Scientist: We start from a 72-residue minibinder against a RAP domain-containing protein from Emiliania huxleyi.

The target sequence is: MHDTQVRVSALQRSVAAALAAVRFGFEEEYVEPRTGYSLDLALPSSRIAIEVDGPTHFLLPDGRGVRKPNGHTLIKRRLLAAAGWRVISVPFFEWDGLHSAGERQAYLEWVVASQ

The starting binder is: QEELSPEEKGEIYRWARENNPEVFEKYEKENREIFEKFKNGEISPEEFHEKMQEAFDKYLEKWLEAYEKAQQ

Predicted complex (target, then binder):
């Protein structure tokens, strides 16, 4: 079924592409059933949430609407943690500083493994 | 009292790359040094995030000052 959607940021898509390349099983825009929060990227079998922190237009301006607020709040992180999720933040400036696909893949392997 | 939002930080970061490239190159060099220490096992994951945040915050202050002057 076709979804009417707000555009997912180029930043988030870049992180998702790297997750796919390292073959982590993940879902995008996952609605966590206990809390009702939408997670940018989720690895449900490992209960890892990857929240991409940055402007929706960081990599490319988008002509659609106003910038979406970052979905990370202190309350959201606390409730997800209470539901057993490990919430990992990927700040835009860390991600932008990784200049190759190999570096980005290694970063994600490290971030997932260290939790 | 509140920090800049991620959107505001991103705007200043993008502006700095385009309008203050010499300072931005220094920031990028500092980032690369931190990343190399991480790759070499010289710093822990926690230290890596701390150092990356510290470097970003340091340069964000410089860029914000320049950005505000450019808006006058």
């Amino acid at each position: 079924m076709h979804d009417t959607q707000v555009r997912v940021s180029a930043l988030q898509r870049s992180v998702a592409a790297a997750l796919a390349a390292v073959r982590f099983g993940f879902e995008e825009e996952y609605v966590e059933p206990r809390t009702g929060y939408s997670l940018d990227l989720a690895l449900p079998s490992s209960r890892i949430a990857i929240e991409v922190d940055g402007p929706t237009h960081f990599l490319l301006p988008d002509g659609r609407g106003v910038r979406k607020p970052n979905g990370h709040t202190l309350i959201k992180r606390r409730l997800l943690a209470a539901a057993g999720w490990r919430v990992i933040s990927v700040p835009f400036f860390e991600w932008d500083g990784l200049h190759s696909a190999g570096e980005r893949q290694a970063y994600l392997e490290w971030v997932v493994a260290s939790q | 009292q509140e920090e800049l939002s991620p959107e505001e930080k991103g705007e200043i970061y993008r502006w700095a790359r385009e309008n203050n490239p010499e300072v931005f190159e220094k920031y990028e060099k500092e980032n690369r040094e931190i990343f190399e220490k991480f790759k070499n096992g010289e710093i822990s994951p926690e230290e890596f995030h701390e150092k990356m945040q510290e470097a970003f915050d340091k340069y964000l202050e410089k860029w914000l000052e320049a950005y505000e002057k450019a808006q006058q």

How does it sit?

Colleague: All structures and binding effects here are computed, and none has been tested experimentally. The binder has three helices. In the first, Lys9 and Tyr13 lean on target Phe92, while Tyr13 and Arg17 engage target Asp96. In the second, Arg32 forms a salt bridge with target Glu103. The third sets Phe48 against target Tyr107 and Phe56 against target Phe92 and Phe93. This design is the parent until a candidate improves on it.

Scientist: How does P6G+R32L+F56Y change binding?

Colleague: It is predicted to erode binding severely, and no reliable pose emerges. Binder Pro6 gives up the ring that meets target Gly54, and leucine cannot reproduce Arg32's bonds to target Glu103 and the Gly97 backbone. Binder Phe56 also acquires a hydroxyl beside target aromatics. Any of these could contribute.

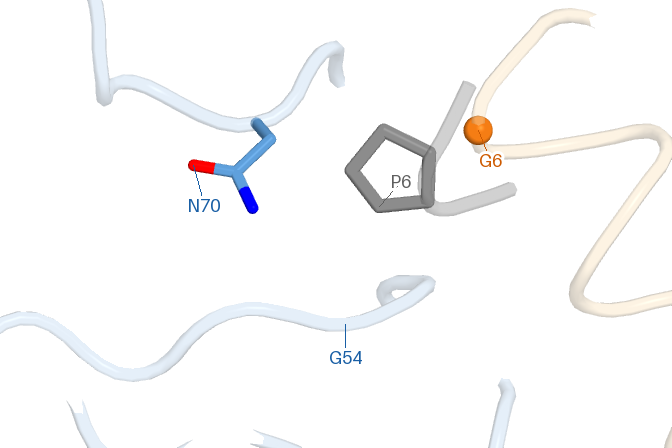
P6G on the parent's pose, with the old side chain gray, the new residue orange, and target Gly54 and Asn70 blue. Only one of the repeated predictions is pictured each time, with dashes for its possible hydrogen bonds; the text goes by what most predictions agree on, which may be fewer bonds.

Scientist: Would the binder bind better or worse after K9F+R32H+F56S?

Colleague: Far worse, the prediction says, with no dependable placement. Phenylalanine at binder position 9 might suit target Phe92, but serine at 56 removes a ring from that same patch. Histidine, shorter than Arg32 and mostly neutral, probably cannot keep the bridge to target Glu103.

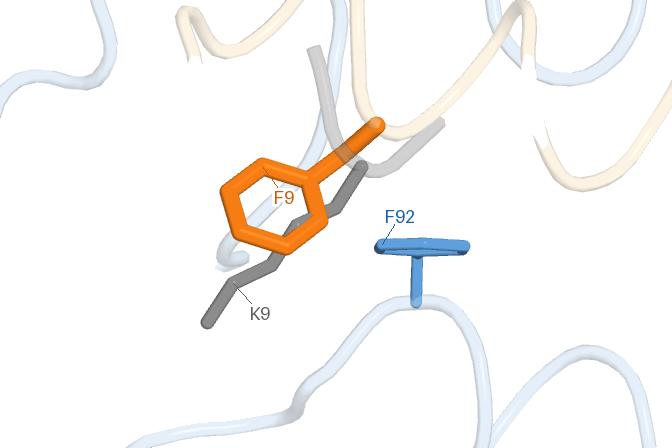
K9F on the parent's pose, beside target Phe92.

Scientist: Describe the change in predicted affinity from E7A+E11V+F56N.

Colleague: Predicted affinity falls sharply, and the pose is uncertain. The binder loses two acidic side chains near target Arg67, although Glu11 only grazes it. Polar asparagine also seems a poor substitute for Phe56 against target Phe92 and Phe93.

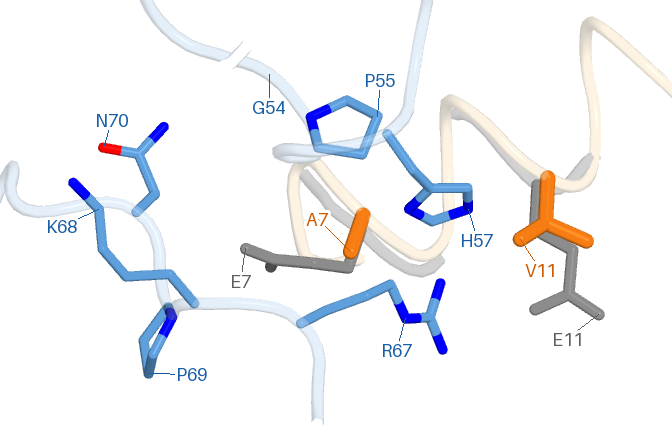
E7A+E11V on the parent's pose, near target Pro55, His57 and Arg67.

Scientist: After G10Y+R14D+N31F, does binding go down?

Colleague: No, it is predicted to go up, and this candidate becomes the parent. The pose shifts. Where binder Gly10 only skims target Pro55 and Phe92, tyrosine rests against both. Binder Asn31 hardly reaches target Phe93, whereas Phe31 lies across target Glu94, Gly97 and Leu98. Asp14, like the arginine before it, has no steady partner. The rings plausibly cover unused surface, but their effects cannot be separated.

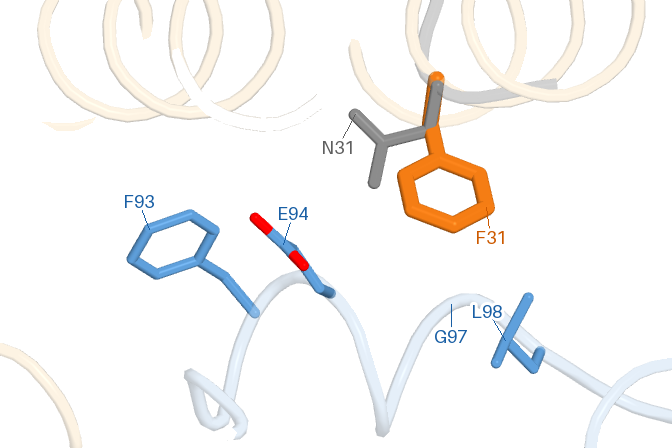
N31F with the old binder overlaid on the new pose, near target Phe93, Glu94, Gly97 and Leu98.

Scientist: If the binder carried E7D, would binding get stronger?

Colleague: No, predicted binding stays about the same, so the parent stands. Binder Glu7 now lies against target Pro55, and the shorter aspartate keeps both that contact and the charge.

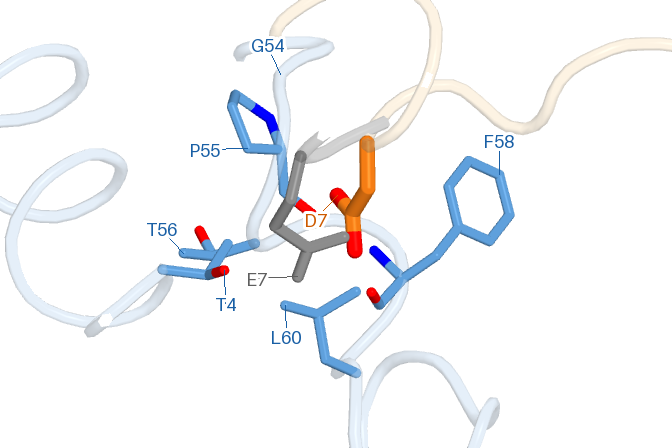
E7D near target Thr4, Pro55 and Thr56.

Scientist: What does Y13N+Q53E+E61D do to binding?

Colleague: It is expected to erode binding badly, leaving no trustworthy pose. Binder Tyr13 both covers target Phe92 and hydrogen-bonds to target Asp96, and asparagine is probably too small to do both. That makes it the leading suspect, since binder Gln53 only brushes the target and Glu61 makes no lasting contact.

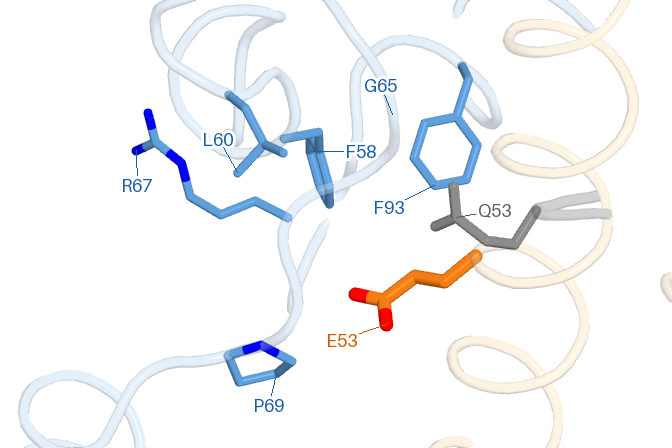
Q53E near target Gly65, Arg67 and Phe93.

Scientist: Is binding better or worse with P45V?

Colleague: Better, by prediction, and this becomes the parent. In the binder's third helix, Pro45 touches target Trp110, while valine meets target Ser114 instead. The mutation comes alone, so it earns the credit, though that exchange of contacts does not clearly explain the gain.

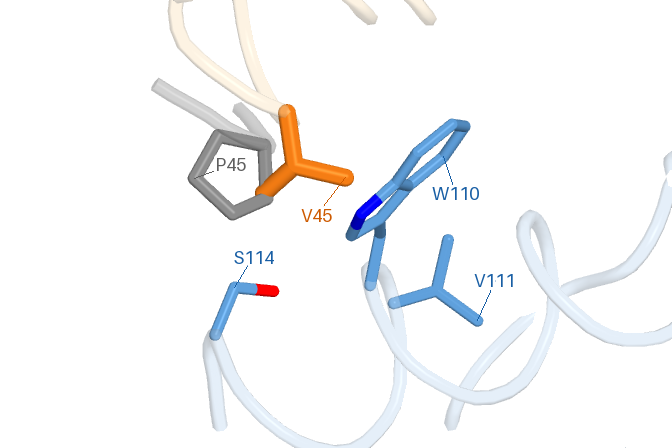
P45V near target Trp110, Val111 and Ser114.

Scientist: How does predicted affinity respond to Y10L+R17G+F56Y?

Colleague: Predicted affinity drops steeply, with no settled pose. Binder Tyr10 now spans target Arg7, Leu11, Pro55 and Phe92, which leucine probably cannot match. Glycine removes Arg17's salt bridge to target Asp96 and may loosen the helix. With Phe56 also changed, the cause is unresolved.

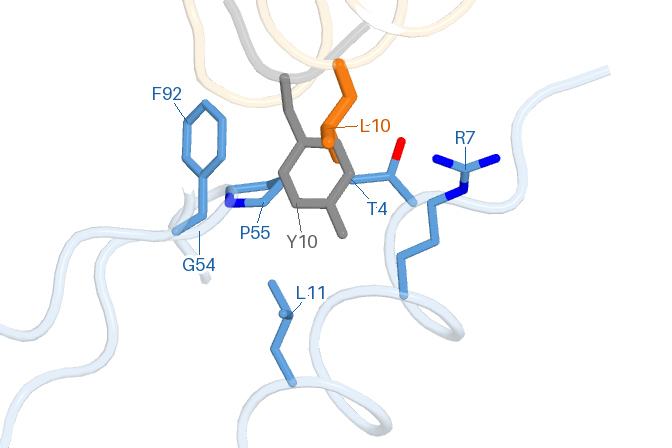
Y10L on the parent's pose, near target Arg7, Leu11, Pro55 and Phe92.

Scientist: Does L64Y bring binding down?

Colleague: No, predicted binding stays level, and the parent is kept. Neither leucine nor tyrosine at this third-helix position holds a steady target contact. The pose shifts and binder Tyr27 loses a hydrogen bond to the target Phe93 backbone, at no evident cost.

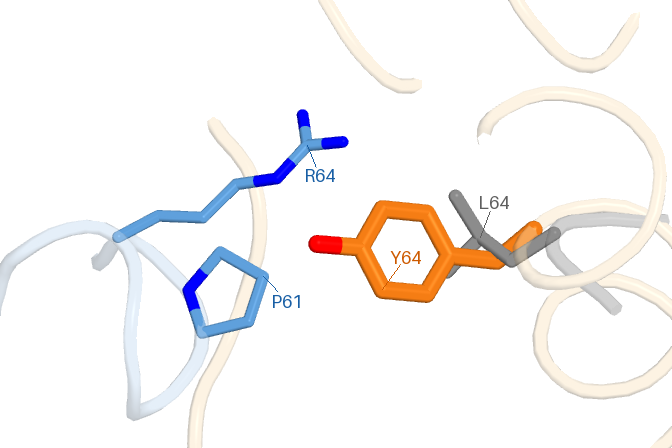
L64Y with the old binder overlaid on the new pose, near target Pro61 and Arg64.

Scientist: Would Y13Q+F31V+F56Y strengthen binding?

Colleague: No, it is predicted to weaken greatly. Binder Gln13 keeps the hydrogen bond to target Asp96 but loses Tyr13's contact with Phe92. Val31 still touches target Gly97 and Leu98 but no longer Glu94, while Tyr56 retains Phe56's aromatic partners. The pose shifts, and binder Arg17 loses its salt bridge. Keeping a hydrogen bond apparently does not make up for the lost ring surface and other changes.

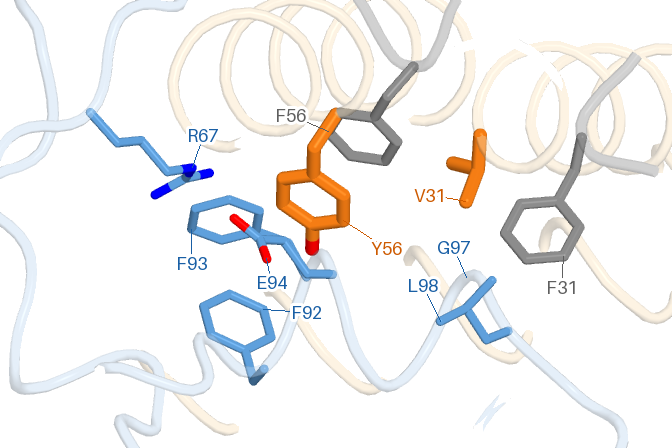
F31V+F56Y near target Phe92, Phe93, Glu94, Gly97 and Leu98.

Scientist: Explain briefly how E3L+K9V+L64Y changes binding.

Colleague: It boosts predicted binding and becomes the parent. Binder Glu3 has no steady partner, but in a shifted pose Leu3 nestles against target His57 and Leu59. Its neighbors Glu2 and Leu4 form backbone hydrogen bonds with target Leu60 and Phe58, respectively, much as paired strands do. Val9 meets target Pro55 where Lys9 meets Phe92, and the previously idle position 64 reaches target Leu60. Since L64Y alone makes little difference, the gain probably needs at least one of the other mutations.

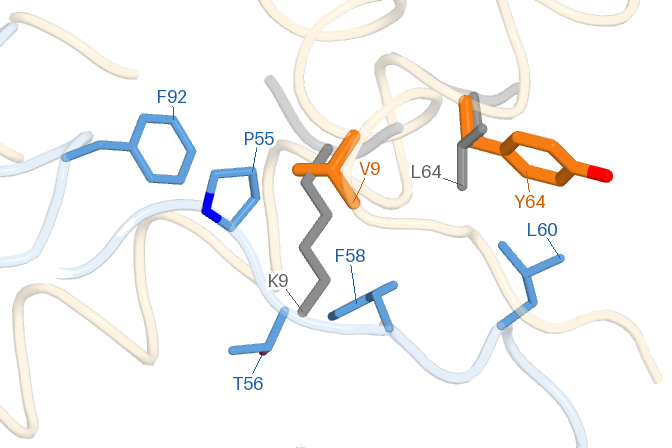
K9V+L64Y with the old binder overlaid on the new pose, near target Pro55, Phe58, Leu60 and Phe92.

Scientist: Would binding be better or worse after E7D+F38L+E61V?

Colleague: Neither, it is predicted to be similar, so none is kept. Binder Glu7 now hydrogen-bonds to target Thr4, and aspartate does too while also reaching Met1. Leu38 gives up most of Phe38's contact with target Trp110 and Val111. Val61 meets target Phe58, whereas Glu61 just skirts target Leu60. Gains and losses may cancel.

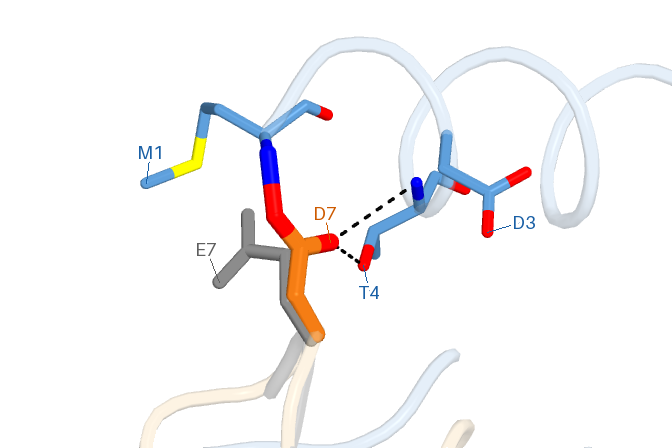
E7D near target Met1, Asp3 and Thr4.

Scientist: What happens to predicted affinity with E25A+E61V+Q71R?

Colleague: Predicted affinity holds steady, and the parent stays. Binder positions 25 and 71 have no stable target contact before or after. Val61 again finds target Phe58, so an added hydrophobic contact does not necessarily bring a gain.

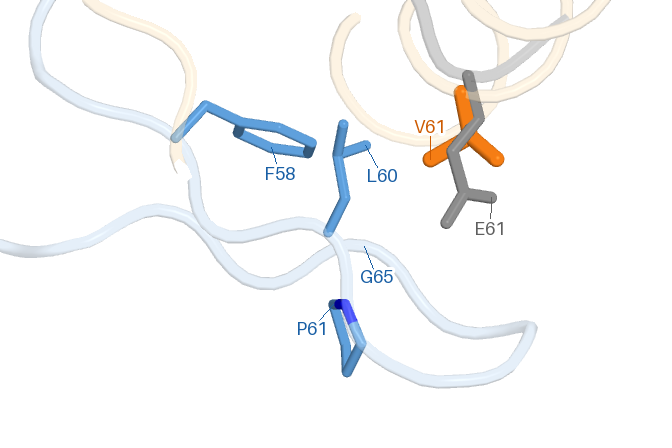
E61V near target Phe58, Leu60 and Pro61.

Scientist: After E7P+E28V+E61M, does binding decline?

Colleague: Yes, predicted binding goes down a long way. Proline loses binder Glu7's hydrogen bond to target Thr4 and may distort the start of the first helix. Nearby, binder Glu2 loses its backbone bond to target Leu60, and Leu3 leaves target His57 and Leu59. Val28 drops a faint contact with target His99. Met61 reaches target Pro61 and Arg64, apparently without compensating.

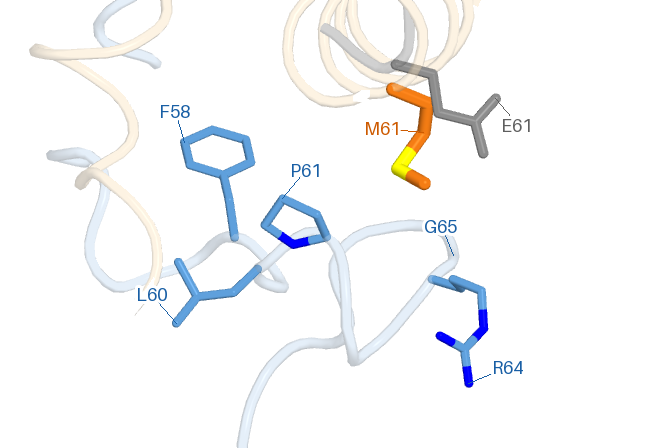
E61M near target Leu60, Pro61 and Arg64.

Scientist: If the binder carried L4W+E7A+F48E, would it bind more strongly?

Colleague: No, it is expected to weaken. Bulky Trp4 trades Leu4's backbone bond to target Phe58 for one to His57, and binder Glu2's backbone pairing goes too. Ala7 cannot make Glu7's side-chain bond to target Thr4. Replacing binder Phe48 removes a ring from target Tyr107 and puts a negative charge beside target Glu94, which probably repels it.

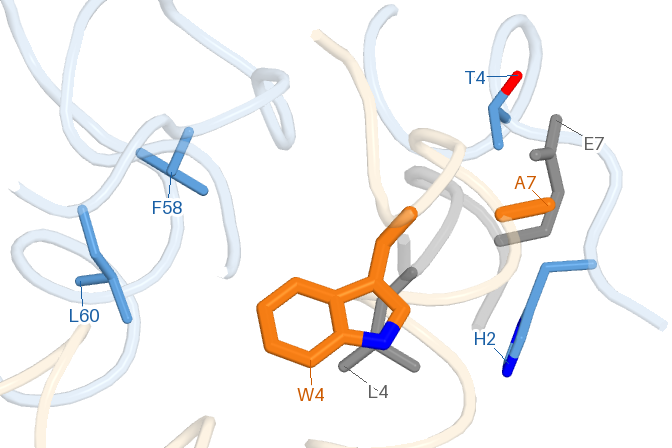
L4W+E7A near target His2, Thr4, Phe58 and Leu60.

Scientist: How does E7D alone change binding in this parent?

Colleague: It leaves predicted binding as is, and is not adopted. Aspartate preserves the hydrogen bond to target Thr4 and adds one to its backbone. Either acid seems to serve.

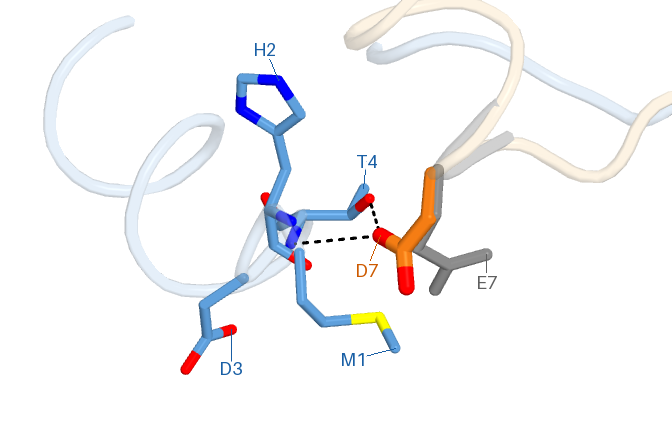
E7D near target Met1, His2, Asp3 and Thr4.

Scientist: Better or worse with Y10F+F35M+F48T?

Colleague: Neither, the prediction is similar and the parent remains. Binder Phe10 keeps Tyr10's contacts and adds target Val8, suggesting the ring matters more than the hydroxyl. Met35 keeps target Tyr107 but loses Leu98. Thr48 loses Tyr107 and only grazes target Glu94, though without glutamate's charge clash. New contacts from binder His49 to target Ser89 and Pro91 may offset these losses.

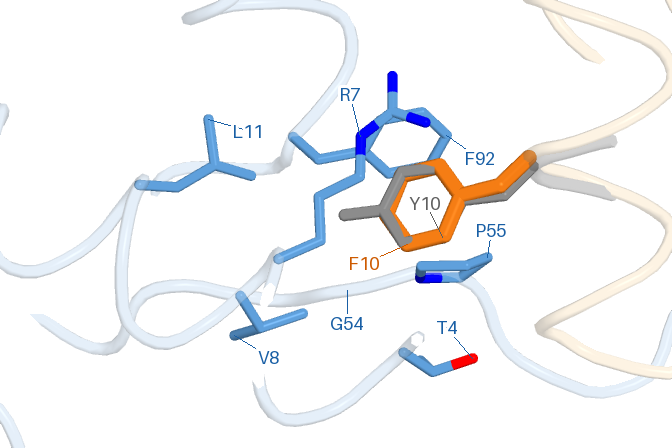
Y10F near target Thr4, Arg7, Val8, Pro55 and Phe92.

Scientist: Which design comes out best overall?

Colleague: The one carrying E3L+K9V+G10Y+R14D+N31F+P45V+L64Y. It is predicted to bind far better than the start, with a confidently modeled interface.

Its sequence is: QELLSPEEVYEIYDWARENNPEVFEKYEKEFREIFEKFKNGEISVEEFHEKMQEAFDKYLEKWYEAYEKAQQ

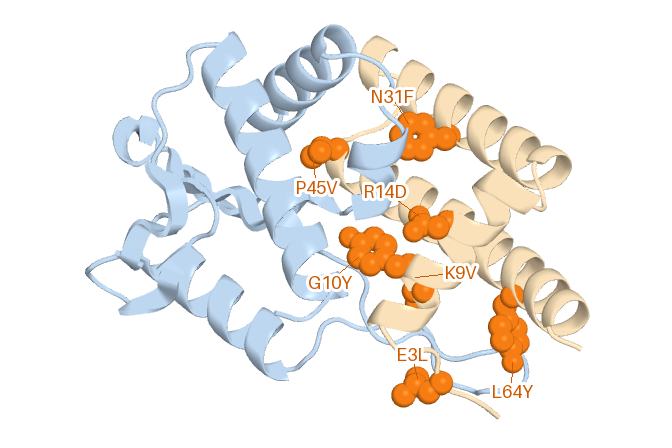
The final complex, with the target pale blue, the binder pale orange, and side chains that differ from the start as orange spheres.

Scientist: So what does this target want from a binder?

Colleague: The predictions favor aromatic rings around target residues Phe92 to Leu98, supplied by binder Tyr10, Tyr13, Phe31 and Phe56. They also favor an N-terminal segment that pairs its backbone with target Phe58 and Leu60, with leucines at binder positions 3 and 4 and Val9 and Tyr64 nearby in the interface. Valine beats proline at binder position 45, the only gain traced to a single mutation.

Polar partners accompany that hydrophobic surface. The best design has an acid at 7 for target Thr4, Asp14 for target Arg7, Arg32 for target Glu103, His49 for target Glu94 and Asp57 for target Arg67. Binder positions 35, 38 and 48 cover the target helix bearing Tyr107 and Trp110, but tolerate some smaller, uncharged side chains.

The predictions argue against shrinking Tyr13, replacing Arg32 or Phe56, putting proline at 7 or tryptophan at 4, and placing an acid beside target Glu94. Those warnings all come from combined mutations, so they apply less certainly to any one position.